The target is molybdopterin-guanine dinucleotide biosynthesis protein B from Aquificota.

Target sequence: MKVFQIVGYHNSGKTTLVEFLAEELKKRGYRVGYVKHDPKGKGITDKEGSDTHRVKPFTEKTALVSPGCLTLWWFKDFSLREVLKFFEDLDVVLVEGFKTERGFPKIAVGEIEDDLAGREEIIFRVRGGEDYKRVLEEVLKALKS

Starting minibinder sequence: NKKKKKGKKRFPAEITIHLNGAEAIKAQTKLLIRAYKESDDPEEKENIKEFIEFFMEAVDAYQKVNDDVTEEQLQEWFDELREAMQ

In silico complex, binder last:
Amino acid sequence: MKVFQIVGYHNSGKTTLVEFLAEELKKRGYRVGYVKHDPKGKGITDKEGSDTHRVKPFTEKTALVSPGCLTLWWFKDFSLREVLKFFEDLDVVLVEGFKTERGFPKIAVGEIEDDLAGREEIIFRVRGGEDYKRVLEEVLKALKS
Amino acid sequence: NKKKKKGKKRFPAEITIHLNGAEAIKAQTKLLIRAYKESDDPEEKENIKEFIEFFMEAVDAYQKVNDDVTEEQLQEWFDELREAMQ
Repeated sequence: MKVFQIVGYHNSGKTTLVEFLAEELKKRGYRVGYVKHDPKGKGITDKEGSDTHRVKPFTEKTALVSPGCLTLWWFKDFSLREVLKFFEDLDVVLVEGFKTERGFPKIAVGEIEDDLAGREEIIFRVRGGEDYKRVLEEVLKALKS
Repeated sequence: NKKKKKGKKRFPAEITIHLNGAEAIKAQTKLLIRAYKESDDPEEKENIKEFIEFFMEAVDAYQKVNDDVTEEQLQEWFDELREAMQ
């Protein structure tokens, strides 16, 4: 399993790049994972107004047992490396954000400073949509090496 | 003076897993066994173990109200998980 971080400031185009990369990698037969930092807790993983949506914010663990389906919610402090253990069956994981995390190759988007992004780990800087095919080529090269 | 471990920053997170039927539960069992065995970090292993214990309780509840997992399959998966954590 290989990991690439996409780092940049808010509204720099990180998600648009991640969407492009994930689609192109899937077309080529890679099994793709995605991790995004949601520090404001805006992500929704169940239906708003549902019983689980109302109760799970007050729990450490919630299970929904349904006909033919089991859904688990687990709330805990994790490191990025601990989260990535749940993706080890995949070929490639795209990590959006976590800009202070080190140990993974990085694609810097827009104006984020090299030192903040991790200069020695930057494999490509994206300045606009014209760079997308080139960054895909760098990712594919890293996957094959 | 004790230094914090490098690269071990933690953040509040929600792990959500949707398992559609017996084959998904079996696949999740295999993933957890691999994740536990391949971890060389005691904190990671303890977190994976805590999730395995939660997972086993939830799958037990699932089996009691679903027909696609037999008690024999349940015990086989649980034995594999317990063996992996020894």

However plausible, all structures and binding effects described here are computed, not measured.

## Step 1: positions 11 and 48

If the binder is mutated from F to V at position 11 and I to V at position 48, it is predicted to bind about equally well. V11 keeps the backbone hydrogen bond to target F78 but packs against target H37 instead of F78, S79, L80 and F98. Position 48 makes no lasting contact either way. The starting design is retained.

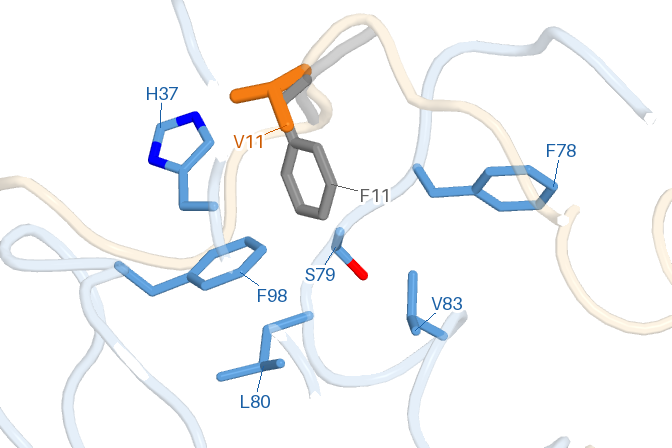
F (gray) to V (orange) at position 11, with target H37, F78, L80 and F98 in blue. Only one of the repeated predictions is pictured each time, with dashes for its possible hydrogen bonds; the text follows the consensus of the predictions, so the two can differ.

## Step 2: positions 20, 28 and 47

Mutating N to Y at position 20, Q to K at position 28 and N to D at position 47 enhances predicted affinity. Y20 rests against target C69, and K28 adds a salt bridge to target D89 and a hydrogen bond to the target F86 backbone. D47 trades hydrogen bonds to target K76 and E82 for a K76 salt bridge, despite the like charge of E82. All three are carried forward, with their individual contributions unresolved.

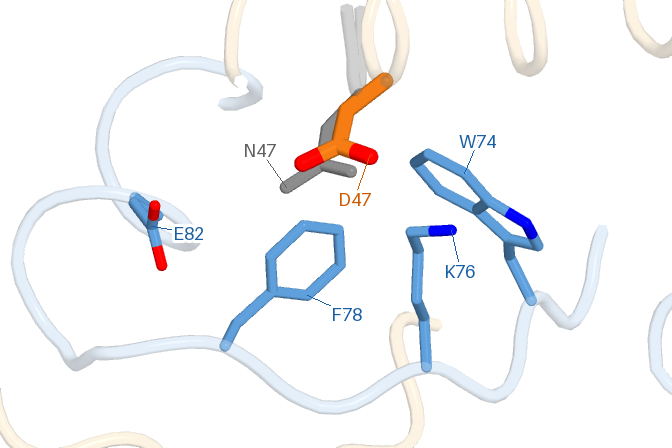
N to D at position 47, with target K76, F78 and E82.

## Step 3: positions 2 and 16

K to N at position 2 with T to E at position 16 is a predicted regression from the best design so far. Position 2 stays out of the interface, while E16 keeps its contacts with target W73 and adds a hydrogen bond to target T45. Binder F11, however, moves from target F78, S79 and L80 to H37, which may explain the loss. Neither mutation is kept.

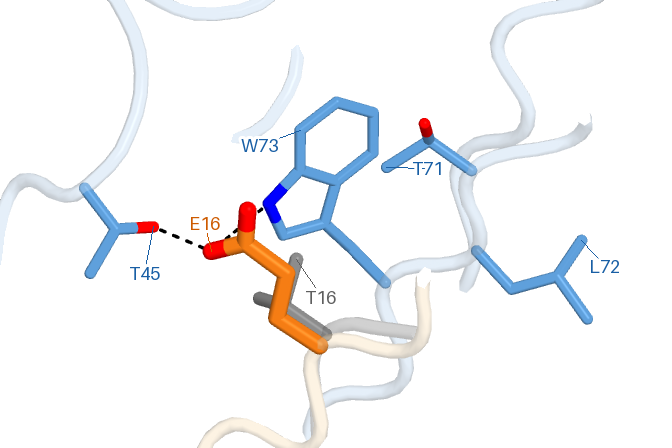
T to E at position 16, with target T45 and W73.

## Step 4: positions 11, 16 and 35

In the mutant with F to V at position 11, T to E at position 16 and A to M at position 35, predicted binding is enhanced. V11 contacts target H37 and F98, E16 forms a salt bridge with target R54, and M35 reaches target K85 and F86. Binder P12, E14 and E16 gain backbone hydrogen bonds to target D38, K36 and Y34, so the binder strand now pairs along both edges.

The first two mutations brought no gain in earlier pairings, suggesting that M35 or the combination matters. All three are carried forward.

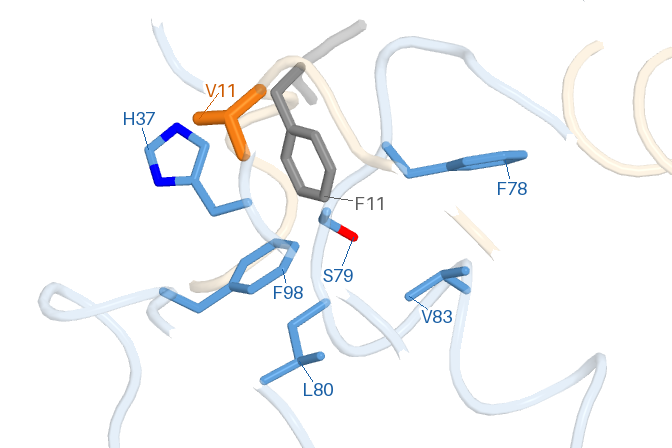
F to V at position 11, with target H37, F78 and F98.

## Step 5: positions 19 and 58

If L to E at position 19 and A to I at position 58 are introduced, the binder is expected to bind far worse. Both original side chains lie against target L70, where a charge and a bulkier neighbor may fit poorly. The variant cannot be placed reliably on the target, so its contacts are unknown, and it is dropped.

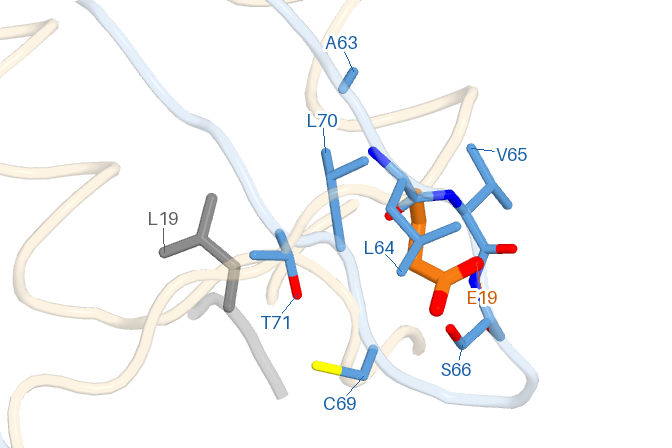
L to E at position 19, overlaid on the earlier design's pose, with target V65, C69 and L70.

## Step 6: positions 13, 16 and 44

Mutating A to D at position 13, E to T at position 16 and E to S at position 44 greatly reduces predicted affinity. D13 places a negative charge near target D77, T16 loses target Y34 and R54, and S44 gives up the salt bridge to target K85. Binder R10 also loses its bridge to target E82. Poorer charge matching probably contributes, and the set is discarded.

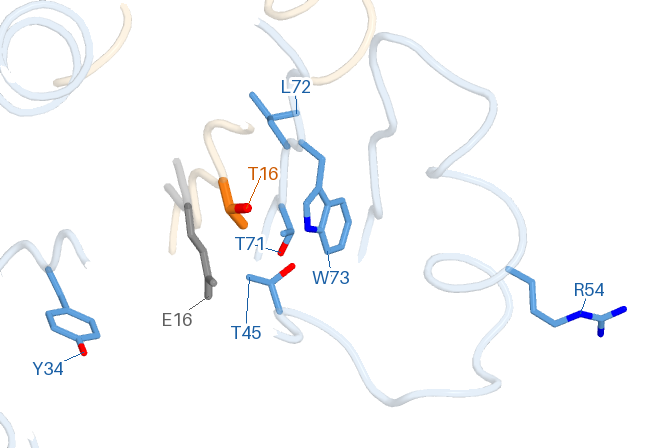
E to T at position 16, with target Y34, R54 and W73.

## Step 7: positions 44, 51 and 54

E to M at position 44, F to L at position 51 and F to S at position 54 together give a predicted regression. The salt bridge to target K85 disappears, L51 keeps target F86 but loses W74, and S54 contacts target L70 instead of K61, T62, A63 and L72. The binder shifts, suggesting that the rings help seat its second helix. None is kept.

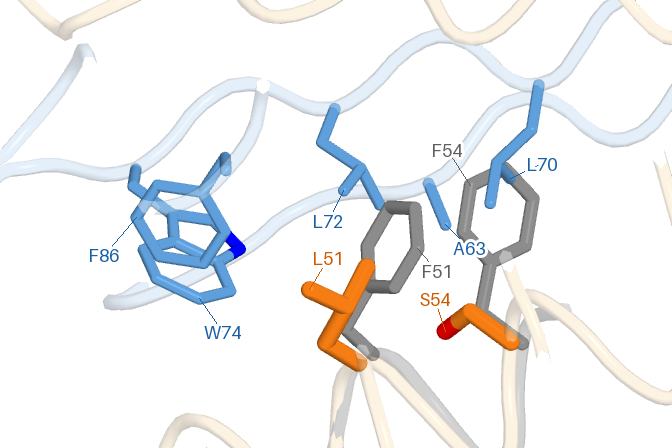
F to S at position 54 and F to L at position 51, with target L72, W74 and F86 and the old binder overlaid on the new pose.

## Step 8: positions 50 and 54

In the mutant with E to Q at position 50 and F to I at position 54, modelled binding is diminished. Neutral Q50 replaces salt bridges to target K61 and K76 with a hydrogen bond to K61. I54 contacts target A63 and L70 but loses K61, T62 and L72, and the binder again shifts. Either change could be responsible, and both are dropped.

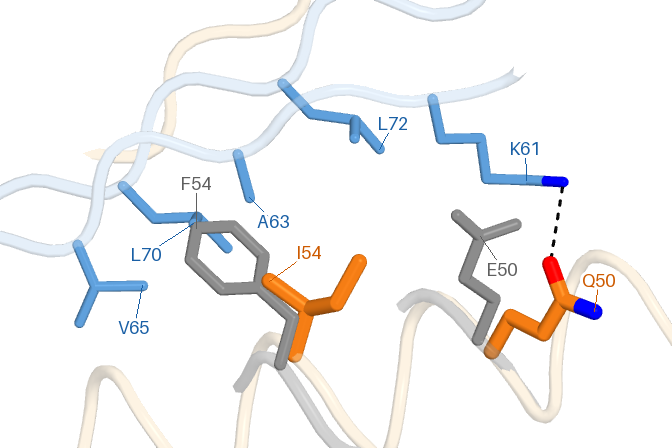
F to I at position 54 and E to Q at position 50, with target K61, A63 and L70 and the old binder overlaid on the new pose.

## Step 9: positions 8 and 16

If K to R at position 8 and E to Q at position 16 are made, the binder is predicted to bind about as well. R8 loses contact with target E82. Q16 retains backbone pairing with target Y34 and packing against Y34 and W73, suggesting that the lost salt bridge to target R54 is dispensable. The step 4 design stands.

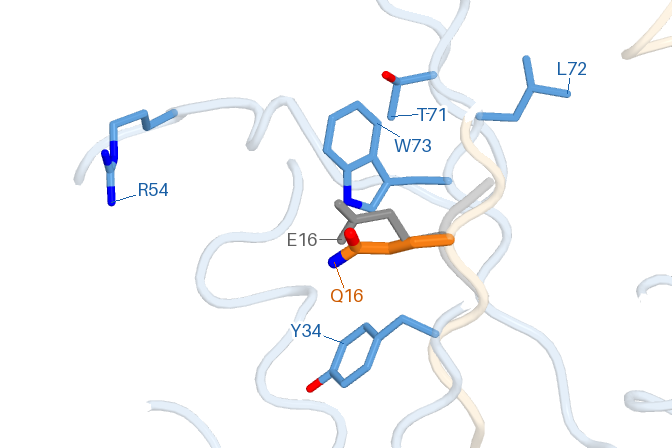
E to Q at position 16, with target Y34, R54 and W73.

## Step 10: positions 20, 27 and 62

Mutating Y to K at position 20, A to K at position 27 and Y to F at position 62 is roughly neutral for predicted affinity. K20 only grazes target C69, and K27 sits near the like-charged target R31. F62 preserves packing against target V65, G68, C69 and L70, so the hydroxyl appears unnecessary. The mutations are not adopted.

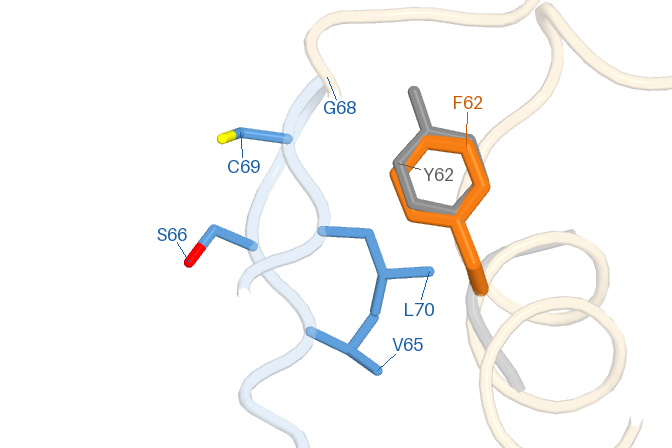
Y to F at position 62, with target V65, G68, C69 and L70.

## Step 11: positions 9, 35 and 48

K to L at position 9, M to V at position 35 and I to M at position 48 amount to a computed regression. Position 9 remains peripheral. The shorter V35 loses its packing against target K85 and F86, and M48 apparently fails to compensate, although it contacts both. Binder D41 and E44 also approach the like-charged target E82. The variant is set aside.

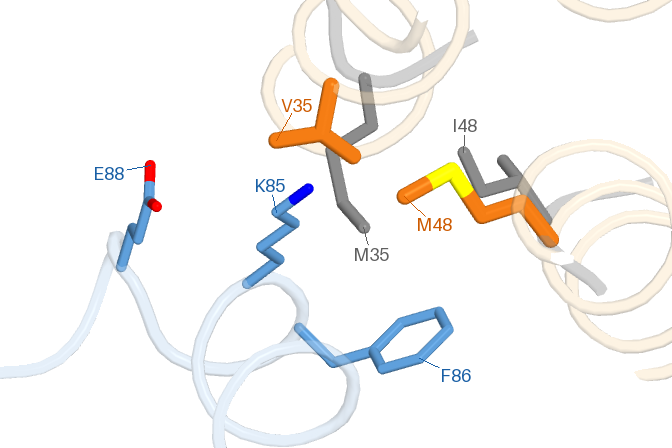
M to V at position 35 and I to M at position 48, with target K85, F86 and E88.

## Step 12: positions 48 and 58

In the mutant with I to V at position 48 and A to G at position 58, predicted binding is enhanced. V48 still contacts target F86, G58 only brushes target V65 and L70, and binder F54 loses target A63. These contacts do not explain the gain. Both mutations join the best design so far.

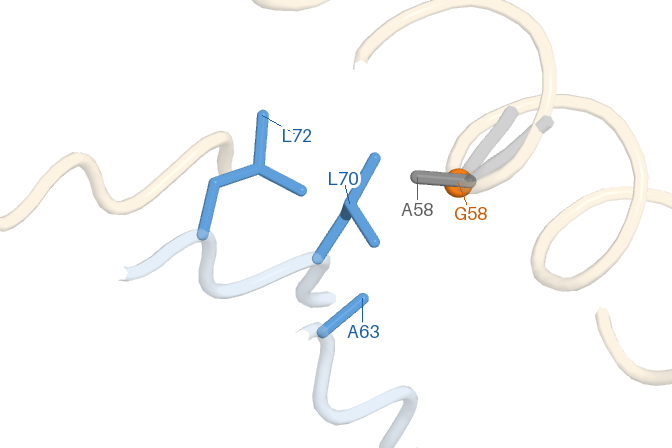
A to G at position 58, with target A63, L70 and L72.

## Step 13: positions 11, 20 and 32

If V to K at position 11, Y to N at position 20 and L to M at position 32 are made, the binder is expected to bind far worse. K11 loses target H37 and F98 and the backbone bond to target F78, perhaps because a charge suits this aromatic site poorly. N20 largely releases target C69, and M32 leaves target F86. None is kept.

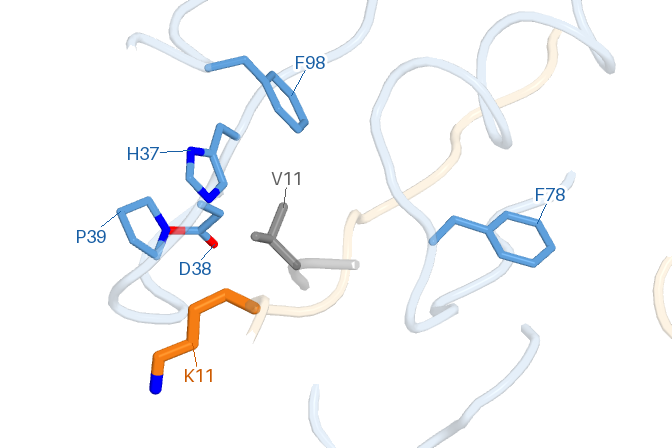
V to K at position 11, with target H37, F78 and F98.

## Step 14: positions 19 and 58

Mutating L to W at position 19 and G to Y at position 58 sharply reduces predicted affinity. W19 loses both backbone pairing and packing with target L70, while Y58 lies against target G68, C69 and L70 and the binder shifts. Two large rings probably crowd this site, and both are rejected.

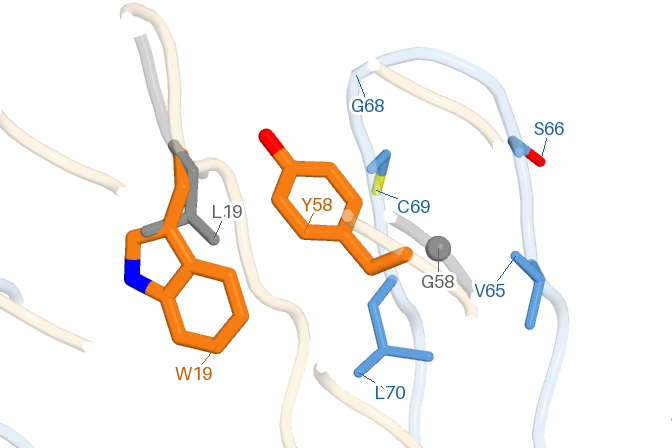
G to Y at position 58 and L to W at position 19, with target G68, C69 and L70 and the old binder overlaid on the new pose.

## Step 15: positions 14 and 31

E to A at position 14 with L to V at position 31 is a large predicted regression. A14 removes a like charge near target D38, but the backbone bonds from positions 14 and 16 to target K36 and Y34 disappear. V31 and V48 both lose target F86. Weaker strand pairing and looser helix packing may each contribute, and the pair is dropped.

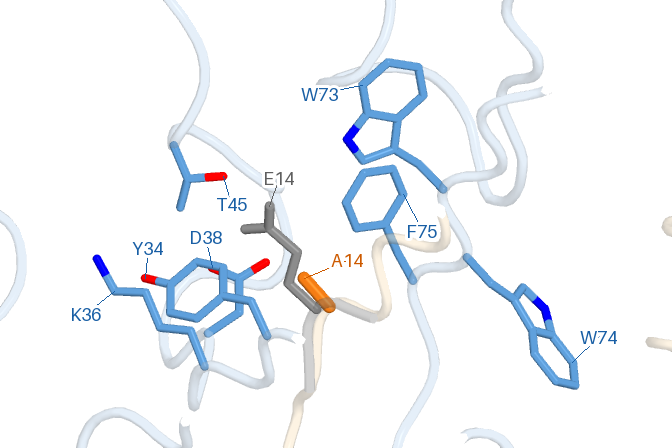
E to A at position 14, with target K36, D38 and F75.

## Step 16: positions 12, 16 and 28

In the mutant with P to A at position 12, E to W at position 16 and K to V at position 28, predicted binding is greatly diminished. P12 and E16 had paired with target D38 and Y34, and valine cannot reproduce the K28 salt bridge to target D89. No dependable model of the complex emerges, so the cause is uncertain. The variant is discarded.

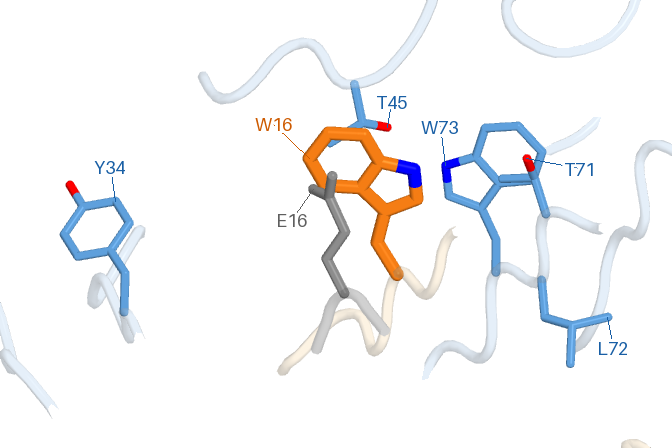
E to W at position 16, with target Y34, T45 and W73.

## Step 17: positions 31 and 54

If L to I at position 31 and F to W at position 54 are introduced, the binder is predicted to bind far worse. I31 keeps target F86, E88 and D89, while W54 exchanges target W73 for A63. These local changes hardly explain so large an effect, although binder K8 also loses its salt bridge to target E82 and binder D47 leaves target F78. Neither mutation is kept.

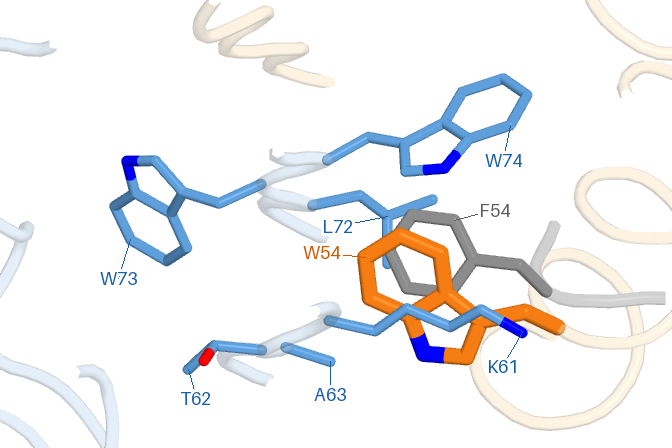
F to W at position 54, with target K61, A63, L72 and W73.

## Step 18: positions 50, 54 and 55

Mutating E to L at position 50, F to W at position 54 and F to L at position 55 strongly reduces modelled affinity. L50 forfeits the salt bridges to target K61 and K76, W54 trades target T62 for W74, and position 55 remains marginal. Both W54 variants fare poorly, hinting that the ring is too large, though neither isolates it. The step 12 design stands.

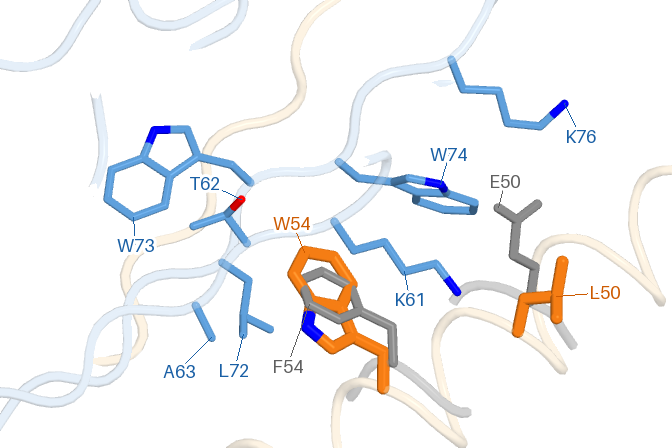
F to W at position 54 and E to L at position 50, with target K61, W74 and K76.

## Step 19: positions 20, 28 and 35

Y to E at position 20, K to M at position 28 and M to I at position 35 produce a large predicted regression. E20 scarcely reaches target C69, and M28 loses the bonds to target D89 and F86, while I35 still contacts target K85 and F86. Backbone pairing with target K36 and D38 also breaks. The lost polar contacts are a plausible cause, and the set is dropped.

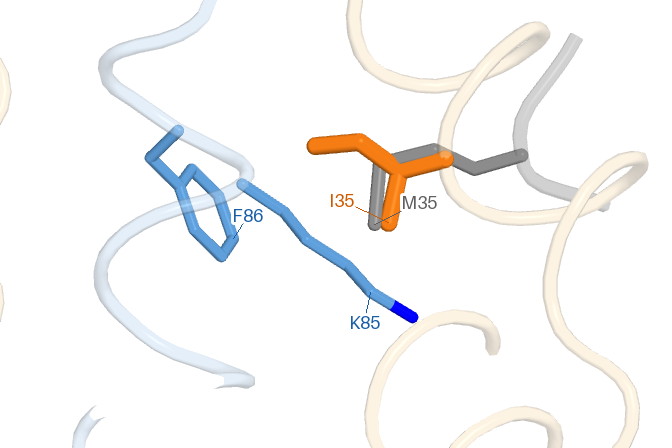
M to I at position 35, with target K85 and F86.

## Final design

The best design overall comes from step 12 and also carries the mutations of steps 2 and 4. It is predicted to bind far better than the start, with a confidently modelled interface.

Final sequence: NKKKKKGKKRVPAEIEIHLYGAEAIKAKTKLLIRMYKESDDPEEKEDVKEFIEFFMEGVDAYQKVNDDVTEEQLQEWFDELREAMQ

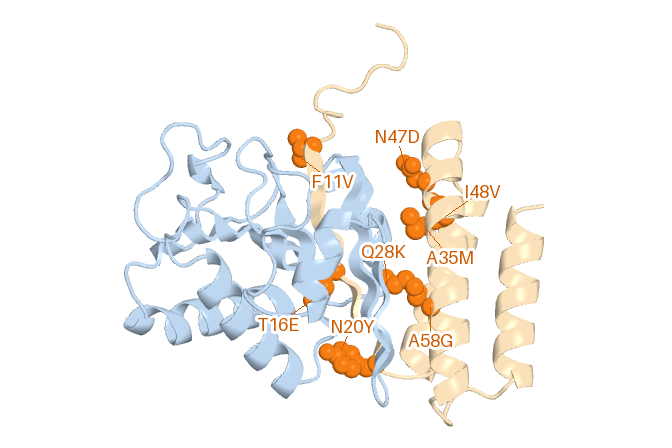
The final complex, with the target in pale blue, the binder in pale orange and side chains that differ from the start as orange spheres.

## What the predictions favor

Because the mutations come in groups, preferences at single positions are inferences. The predictions favor a binder strand, spanning positions 11 to 20, whose backbone pairs with target L70 through F78 on one edge and Y34, K36 and D38 on the other. It is best served by a hydrophobic V11, retained P12 and E14, E or Q at position 16, and I15, I17 and L19 against hydrophobic target residues.

On the binder helices, they favor L31, L32, M35, V48 and F51 around target F86, phenylalanine at position 54, Y or F at position 62, and a very small residue at position 58. Complementary charges complete the interface: binder K28 with target D89, binder D47 and E50 with target K76, binder E50 with target K61, binder E44 with target K85, and binder K8 and R10 with target E82.

The predictions disfavor combinations that put a charge at binder position 11, 13 or 19, add bulk at 19 and 58, replace F54 with a smaller or larger residue, or remove the charge at 28, 44 or 50.